# A Minibinder on Thiamine Monophosphate Synthase, Swap by Swap

## The starting design and how it sat

Our target was thiamine monophosphate synthase from Terriglobus, an enzyme of vitamin B1 synthesis. The binder was a small helical protein of 65 residues.

Target sequence: MLRYAITDRQMFPGDEQARREALIAQAARLSRDGVEYLQLREKDLSESETVALVKAVRAALLEGGGAPKLLLNGTAALAQWAGADGVHLSSTTFSQNLQTMRGLIVSASCHTIADVRRAAEFADVILFGPVFEKRVAGELVSEGVGLDRLREACAEAEGLPVFALGGVDHSNAQACVDAGAAGVAGIRMFA

Starting design: MRPLTAADLARFRRQGMTKDEIAEVLEEHYAGNENYQRLKAAYPQGLKDLAEYYDDDEILDLILR

Predicted starting complex, target first:
Amino acid sequence: MLRYAITDRQMFPGDEQARREALIAQAARLSRDGVEYLQLREKDLSESETVALVKAVRAALLEGGGAPKLLLNGTAALAQWAGADGVHLSSTTFSQNLQTMRGLIVSASCHTIADVRRAAEFADVILFGPVFEKRVAGELVSEGVGLDRLREACAEAEGLPVFALGGVDHSNAQACVDAGAAGVAGIRMFA
Amino acid sequence: MRPLTAADLARFRRQGMTKDEIAEVLEEHYAGNENYQRLKAAYPQGLKDLAEYYDDDEILDLILR
Repeated sequence: MLRYAITDRQMFPGDEQARREALIAQAARLSRDGVEYLQLREKDLSESETVALVKAVRAALLEGGGAPKLLLNGTAALAQWAGADGVHLSSTTFSQNLQTMRGLIVSASCHTIADVRRAAEFADVILFGPVFEKRVAGELVSEGVGLDRLREACAEAEGLPVFALGGVDHSNAQACVDAGAAGVAGIRMFA
Repeated sequence: MRPLTAADLARFRRQGMTKDEIAEVLEEHYAGNENYQRLKAAYPQGLKDLAEYYDDDEILDLILR
């Protein structure tokens, strides 16, 4: 199965410097482990900070020796400017100008089958979820749409790779692939 | 009070607001909103867990449908 990692440096302990160093180390490790996609998702950064971080993460990916595609959660214009391999779009931003997406890998968030059908018109990669429920200390934190919905999403994806997101771990990842997913995506699973 | 936009939330984050503070802003603006209350009930540990799978624009879209 393929693996699609998503960053969130705030999951790491320490101050901002320690968190940025951990993110860089994560990128090198994921590259060495053969992860196929890394989405940079750091919502508090300015554009100039984002550009600098993309460049640092790119260097770490190269140092790790693999070839993960680096995707920016943001705008196609910023992904182009920063030198990312692609852009990740949310389900409400699918209408970006095609010229600004030229040459970029396009990854798209999908939460419904309607989202999948729309994304299939322009995306290269689909993230679909949340698939599984999440519990913390036994309490339900979020509900998932389930494997039947994931199977439907994969069938509607026009042959594009679908990555299952939300409550995915080692114990259920194969079930996602059996449903037709190309692989799994996550934040904590790859931290 | 006008509806929040994804640009508002991005600006708040750049100004240093934490995930908890963002959740409080959403509560202040949308406590009376039926869709917001449905989302809050589905994520009983707070909208912070919703943000793991949904970006700001998607969360606001779910609230304002």

No bench experiment stands behind what follows: the structures were computed, and each effect was called from a structure prediction model's score for the interface.

The starting design met the target mainly through its second half. In helix 5 and the loop before it, the binder's D55 formed a salt bridge with the target's R41 and a hydrogen bond to N73. D57 hydrogen-bonded to S90 and T92, and E58 to S91 and H111. In helix 4, the binder's D49 and E52 paired with the target's K134, and E52 also reached R188. The loop around the binder's P44 lay against the target's L140 and V141. On the other flank, R13 packed on K43 and D44, while K19 formed a salt bridge with D8.

So the target offered positive charge at R41, K43, K134 and R188, small polar groups around S90, and a nonpolar patch at V141. Each mutant was built on the best design so far, which I'll call the working design.

## Helix 5 and its loop, facing R41 and S90

The first mutant was R14F/Q45A/E58M. Predicted binding was greatly reduced, and the working design stayed as it was. E58 had hydrogen-bonded to the target's S91, backbone included, and to H111. Methionine cannot replace those bonds, which may have contributed. R14 had packed on L45, and Q45 had bonded to E139. The model found no reliable placement for the mutant, so its new contacts can't be read or the three swaps separated.

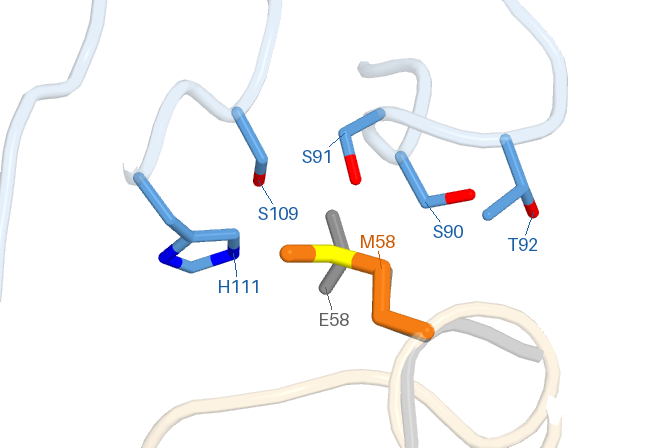
E58M, with the variant laid onto the earlier design's pose, near the target's S90, S91, T92, S109 and H111; old side chain gray, new one orange, target residues blue. Only one of the repeated predictions is pictured each time, with dashes for its possible hydrogen bonds; only those that persist from model to model count as bonds in the text.

Next came K19Y/D55Y/D57T. This mutant underperformed badly in silico, and none of it was kept. Two of the swaps removed a charge that had faced its opposite on the target: K19 against D8, and D55 against R41. The third replaced D57, which had held S90 and T92. Lost charge pairing is a reasonable suspect, but the pose was again too uncertain to show what replaced it.

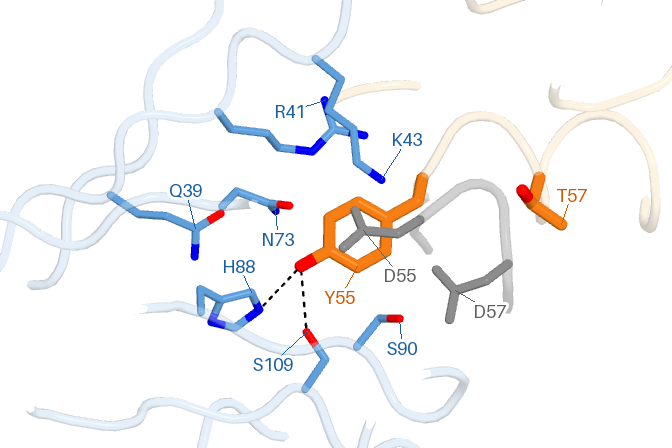
D55Y and D57T near the target's Q39, R41, K43, N73, H88, S90 and S109.

The mutant R13E/E58D followed. It was a much poorer predicted binder, so the working design was unchanged. R13 had packed on the target's K43 and D44 despite sharing K43's charge, and glutamate would have reversed that charge. At position 58, aspartate kept the acid but on a shorter side chain, perhaps too short for the bonds to S91 and H111. Without a dependable pose, neither swap can be singled out.

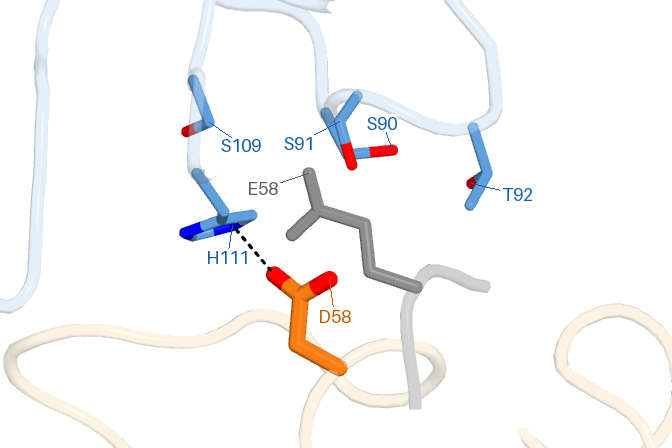
E58D near the target's S90, S91, T92, S109 and H111.

## Helix 4 and the loop before it, facing K43 and V141

A42K/Q45G/A51D was the next mutant. Predicted binding was improved, and all three swaps entered the working design. A51 had offered only a backbone hydrogen bond to the target's R41. D51 kept that bond and added a salt bridge with K43, the clearest gain and a plausible reason for the result. K42 made only slight contact with E143. G45 gave up its predecessor's bond to E139, and neighboring P44 lost its packing on L140 and V141. Since the three swaps came together, none can claim the credit alone.

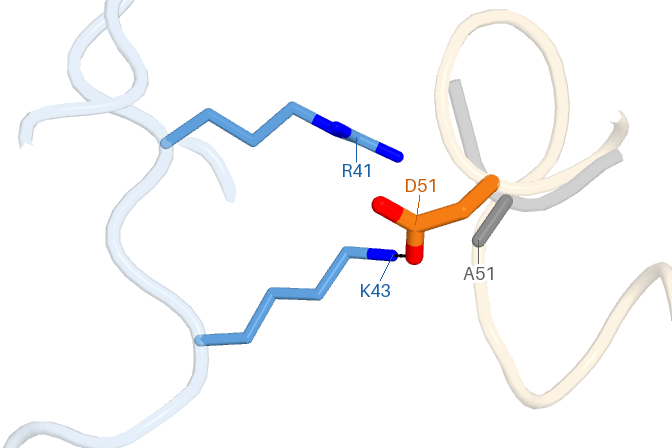
A51D near the target's R41 and K43.

Then R13I/P44Q. This one was inferior by the score, and the working design stood. The contacts don't explain why. I13 still packed on the target's K43 and D44, without arginine's like charge near K43. Q44 gained a backbone pairing with V141, and elsewhere D49 formed a salt bridge with K134. On paper that looks like a fair trade, a reminder that a contact list is not the whole prediction.

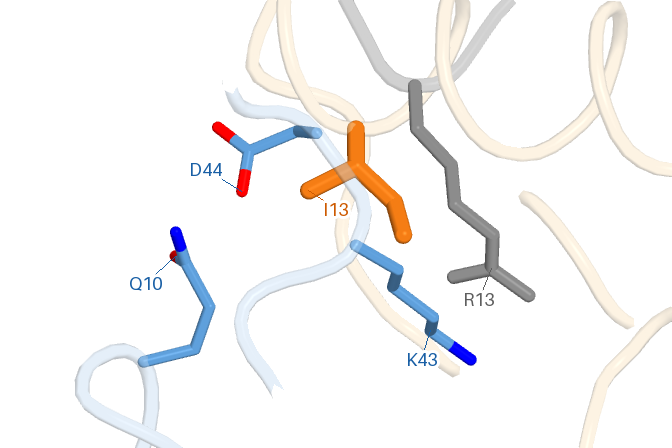
R13I near the target's Q10, K43 and D44.

The mutant R14M/G46K/D55E came next. Predicted binding was reduced, and the swaps were dropped. E55 kept everything D55 had been doing: the salt bridge with the target's R41, the hydrogen bond to N73 and the packing on S90. M14 packed on D44 and also S46, and K46 packed on V141. No listed contact was lost, so the cause stays open. The extra length of glutamate may have strained the fit, but that is only a guess.

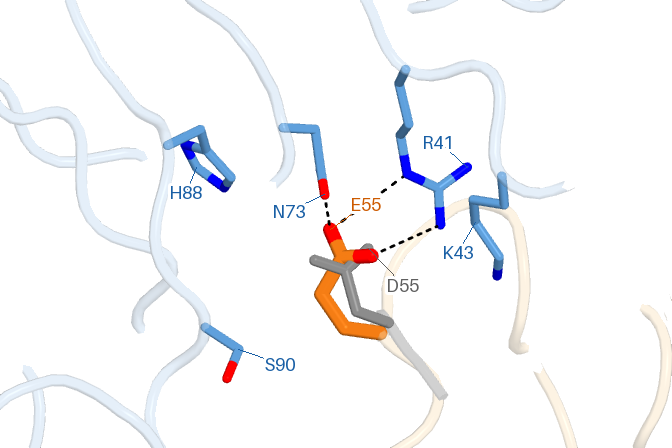
D55E near the target's R41, K43, N73, H88 and S90.

E21Q/D49I was tried after that. It was a better predicted binder, and both swaps were carried forward. D49 had been packing on the target's V141; I49 packed on V141, K134 and S142, and P44 regained its contact with V141. A nonpolar side chain suits a valine better than a charged one does, which probably helped. Position 21 had no steady target contact before or after, so 49 is the likelier source, though the pair was not split.

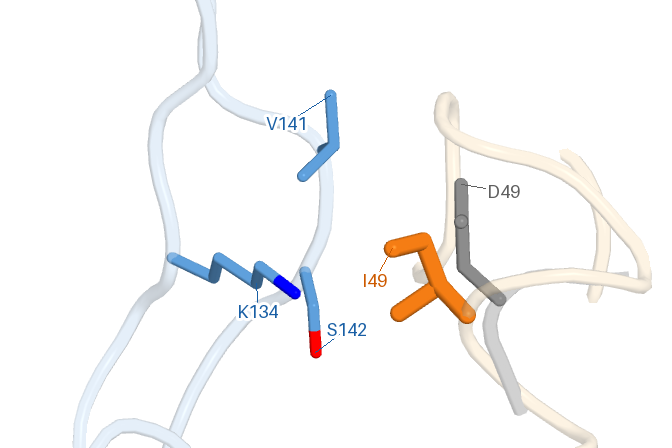
D49I near the target's K134, V141 and S142.

The same region was changed again in G45L/I49R/D56E. Predicted binding fell sharply, and the working design held. I49R put a positive charge where isoleucine had packed beside the target's K134, so repulsion is one possible reason. G45 had paired backbone to backbone with V141, and leucine there was much bulkier. D56 had formed a salt bridge with K43, and glutamate kept that charge. The model gave no trustworthy pose, so the blame can't be divided.

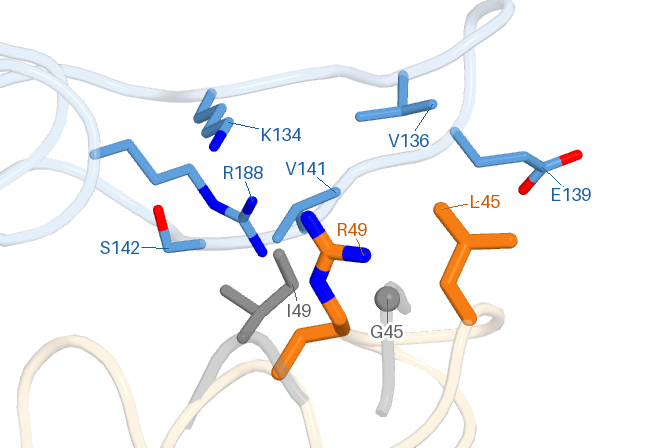
I49R and G45L near the target's K134, V136, E139, V141, S142 and R188.

## The acidic side chains across helices 4 and 5

R14Y/D51F/D55P was the next mutant. It was far inferior by the score, and nothing was kept. Two acids disappeared at once: D51, which had paired with the target's K43, and D55, which had paired with R41. Neither phenylalanine nor proline can form a salt bridge, so lost charge is the simplest inference. R14, which had packed on D44, changed too, and the uncertain pose leaves the three effects tangled.

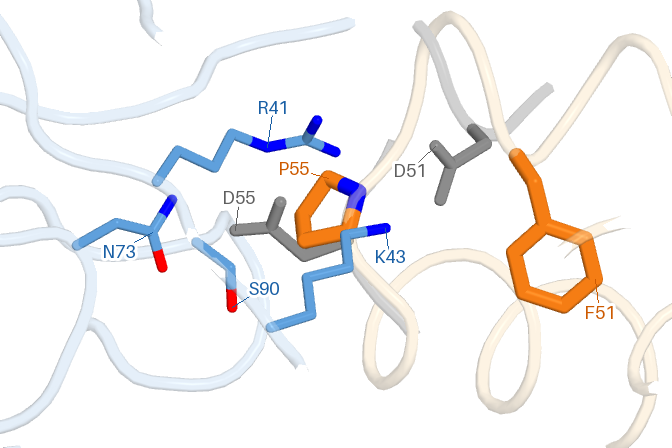
D55P and D51F, with the variant laid onto the earlier design's pose, near the target's R41, K43, N73 and S90.

Next, E52P/D57T. Predicted binding was again greatly reduced, and the working design was retained. E52 had formed salt bridges with the target's K134 and R188, which proline cannot do; proline also tends to disrupt a helix, and position 52 lies in one. D57T removed the acid that had bonded to S90 and T92. Either swap could have done the damage, and the model offered no firm pose to decide between them.

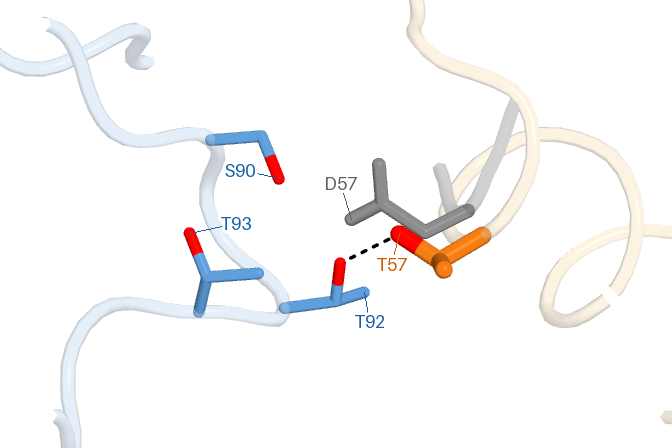
D57T near the target's S90, T92 and T93.

With D51Y/D57H, the outcome was another large loss: a much poorer predicted binder, not carried forward. Here the pose could be read. Y51 kept the backbone bond to the target's R41 but lost the salt bridge with K43. H57 packed on T93 in place of bonding to S90 and T92. The binder's Y43 and P44 gained packing on P130 and L140, which evidently did not compensate. The missing acidic contacts are the likeliest reason, though the two swaps came together.

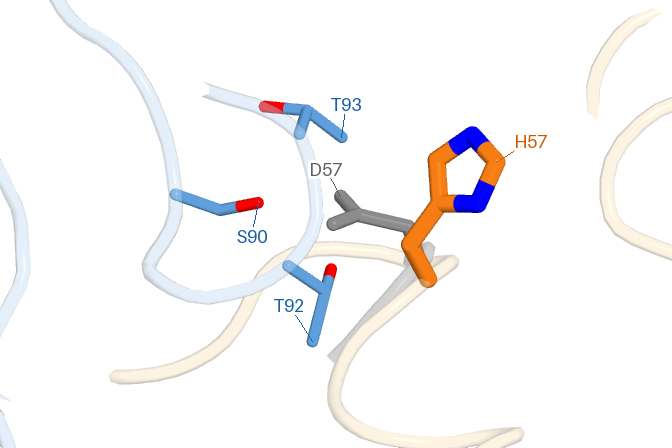
D57H near the target's S90, T92 and T93.

## Helix 1 and the outward-facing positions

R2E/A10T moved to the start of the binder. This mutant outperformed the working design in silico, and both swaps were adopted. E2 had no steady target contact, and T10 only grazed K43. The visible gains lay elsewhere: the binder's Y43 packed on P130, E52 packed on R188, and Y53 formed a hydrogen bond to S142. Those added contacts fit the better score, but they don't show how two swaps so far away brought them about.

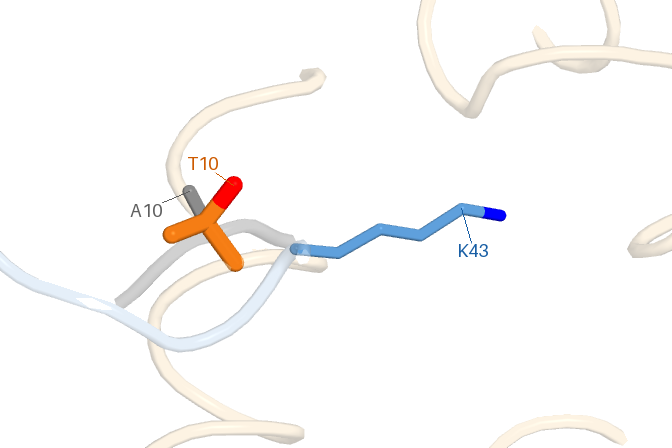
A10T near the target's K43.

Then A23D/E34P, two positions without steady target contacts. Predicted binding dropped by a large margin, and the working design stayed put. Neither new side chain met the target, yet contacts were lost at a distance: K42's backbone pairing with E143, and the packing of Y43 on P130 and of P44 on V141. One inference is that the swaps disturbed the binder's own fold, through a new charge, a helix-breaking proline, or both.

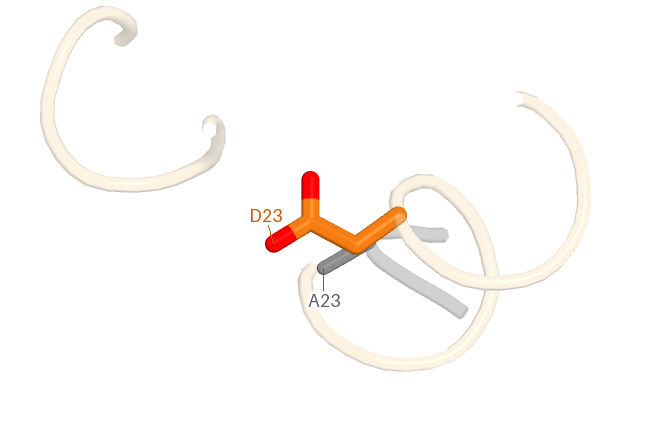
A23D; no target residue is close enough to be drawn.

D20E/Q37E also changed residues that did not touch the target. Predicted binding was essentially unchanged, and the swaps were not kept. D20E preserved the charge, while Q37E added one. The only noted difference was K48 coming near the target's R188, like charge to like charge. With no direct contact at stake, a flat result is unsurprising.

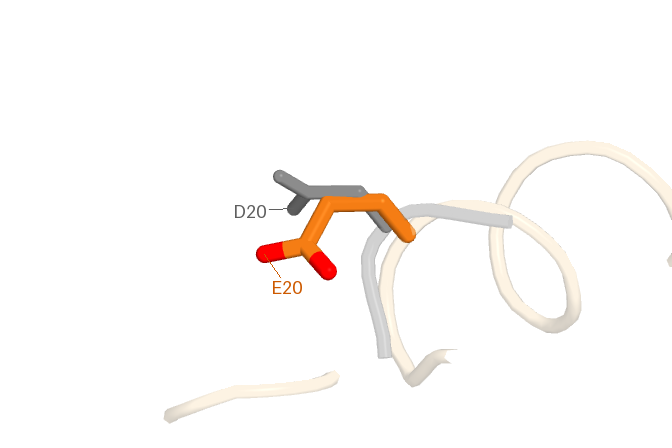
D20E; no target residue is close enough to be drawn.

The mutant E52F/D57L/E58Y returned to the acids. It was a far poorer predicted binder, so the working design was unchanged. Three acidic side chains were replaced at once: E52, paired with the target's K134 and R188; D57, bonded to S90 and T92; and E58, bonded to S91 and H111. Losing that much charge and polarity is a sufficient suspect, but the unreliable pose can't apportion it.

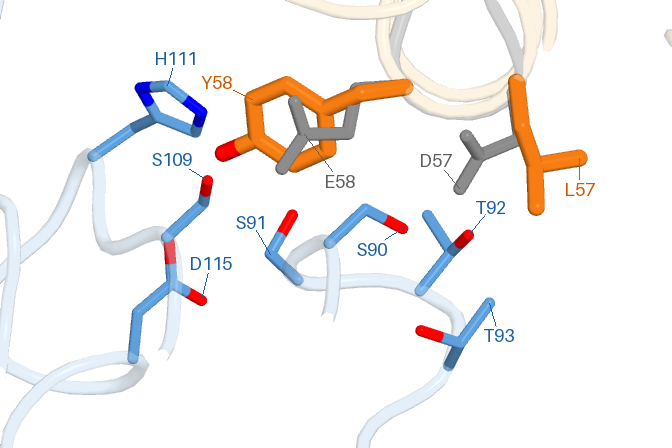
E58Y and D57L, with the variant laid onto the earlier design's pose, near the target's S90, S91, T92, T93, S109, H111 and D115.

E34P came back in E34P/L62M. This time the score barely moved, and the working design was kept. Neither position had a steady target contact. The comparison is useful: proline at 34 was tolerated here, so A23D becomes the stronger suspect in the earlier loss. It isn't proof, since L62M was also present.

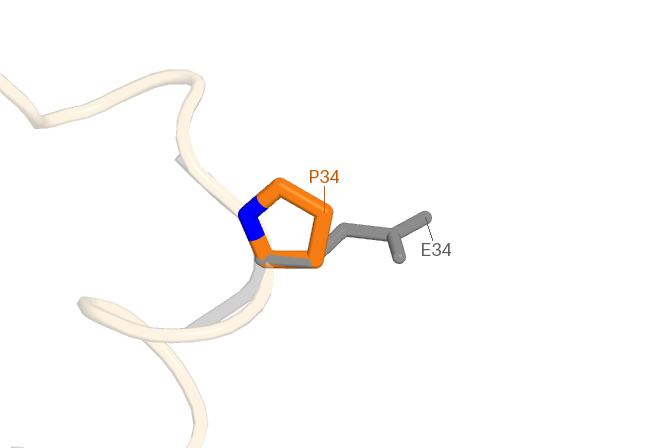
E34P; no target residue is close enough to be drawn.

Then came G45Q/I49D/D51E. Predicted binding was greatly reduced, and the swaps were rejected. E51 kept both the backbone bond to the target's R41 and the salt bridge with K43, so its listed contacts don't explain the drop. Q45 packed on V141 but lost the backbone pairing there, and D49 returned a charge to the spot where isoleucine had packed on V141. Packing by Y43 and P44 was lost as well. The change around V141 is the likelier reason.

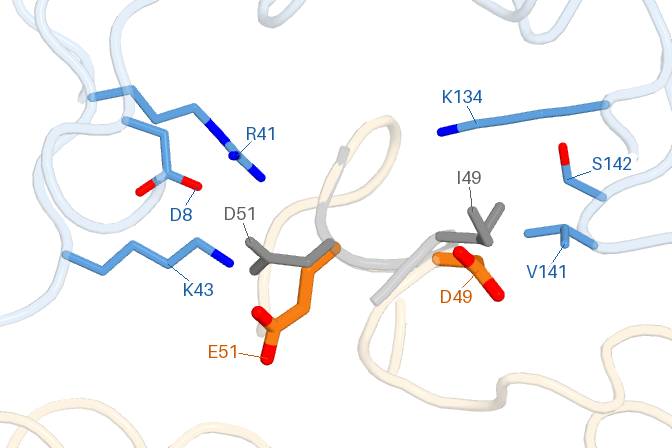
D51E and I49D near the target's D8, R41, K43, K134, V141 and S142.

## The design that remained

The overall best was therefore the working design after R2E/A10T. It carried R2E, A10T, E21Q, A42K, Q45G, D49I and A51D, and was far superior to the start by the score.

Final design: MEPLTAADLTRFRRQGMTKDQIAEVLEEHYAGNENYQRLKAKYPGGLKILDEYYDDDEILDLILR

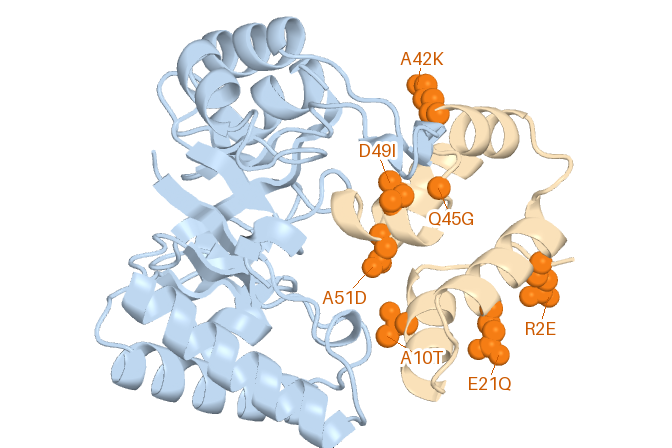
The whole final complex, target pale blue and binder pale orange, with the side chains that differ from the start as orange spheres.

## What this target wants from a binder

The predictions favored acidic side chains facing the target's positive and polar groups. D55 sat at R41 and N73, D57 at S90 and T92, E58 at S91 and H111, and E52 at K134 and R188. Every mutant that changed one of these lost ground, even when the acid was kept, as in D55E and E58D. Length may therefore matter as well as charge, though each swap had company.

At position 51, aspartate facing K43 arrived in an improved mutant, while phenylalanine, tyrosine and glutamate all appeared in poorer ones. At 49, the predictions favored a nonpolar side chain against V141; arginine and aspartate there accompanied large losses. At 45, glycine was favored, with its backbone pairing to V141, over alanine, leucine and glutamine. R13 and R14 were best left alone, for reasons the contacts don't settle.

What to avoid, then, is removing the acids, placing charge against V141, or crowding position 45. Positions away from the target deserve care too: some swaps there were neutral, but the mutant containing A23D fell far behind without either new side chain touching the target. All of this is what the model prefers; whether any of these designs binds is still unknown.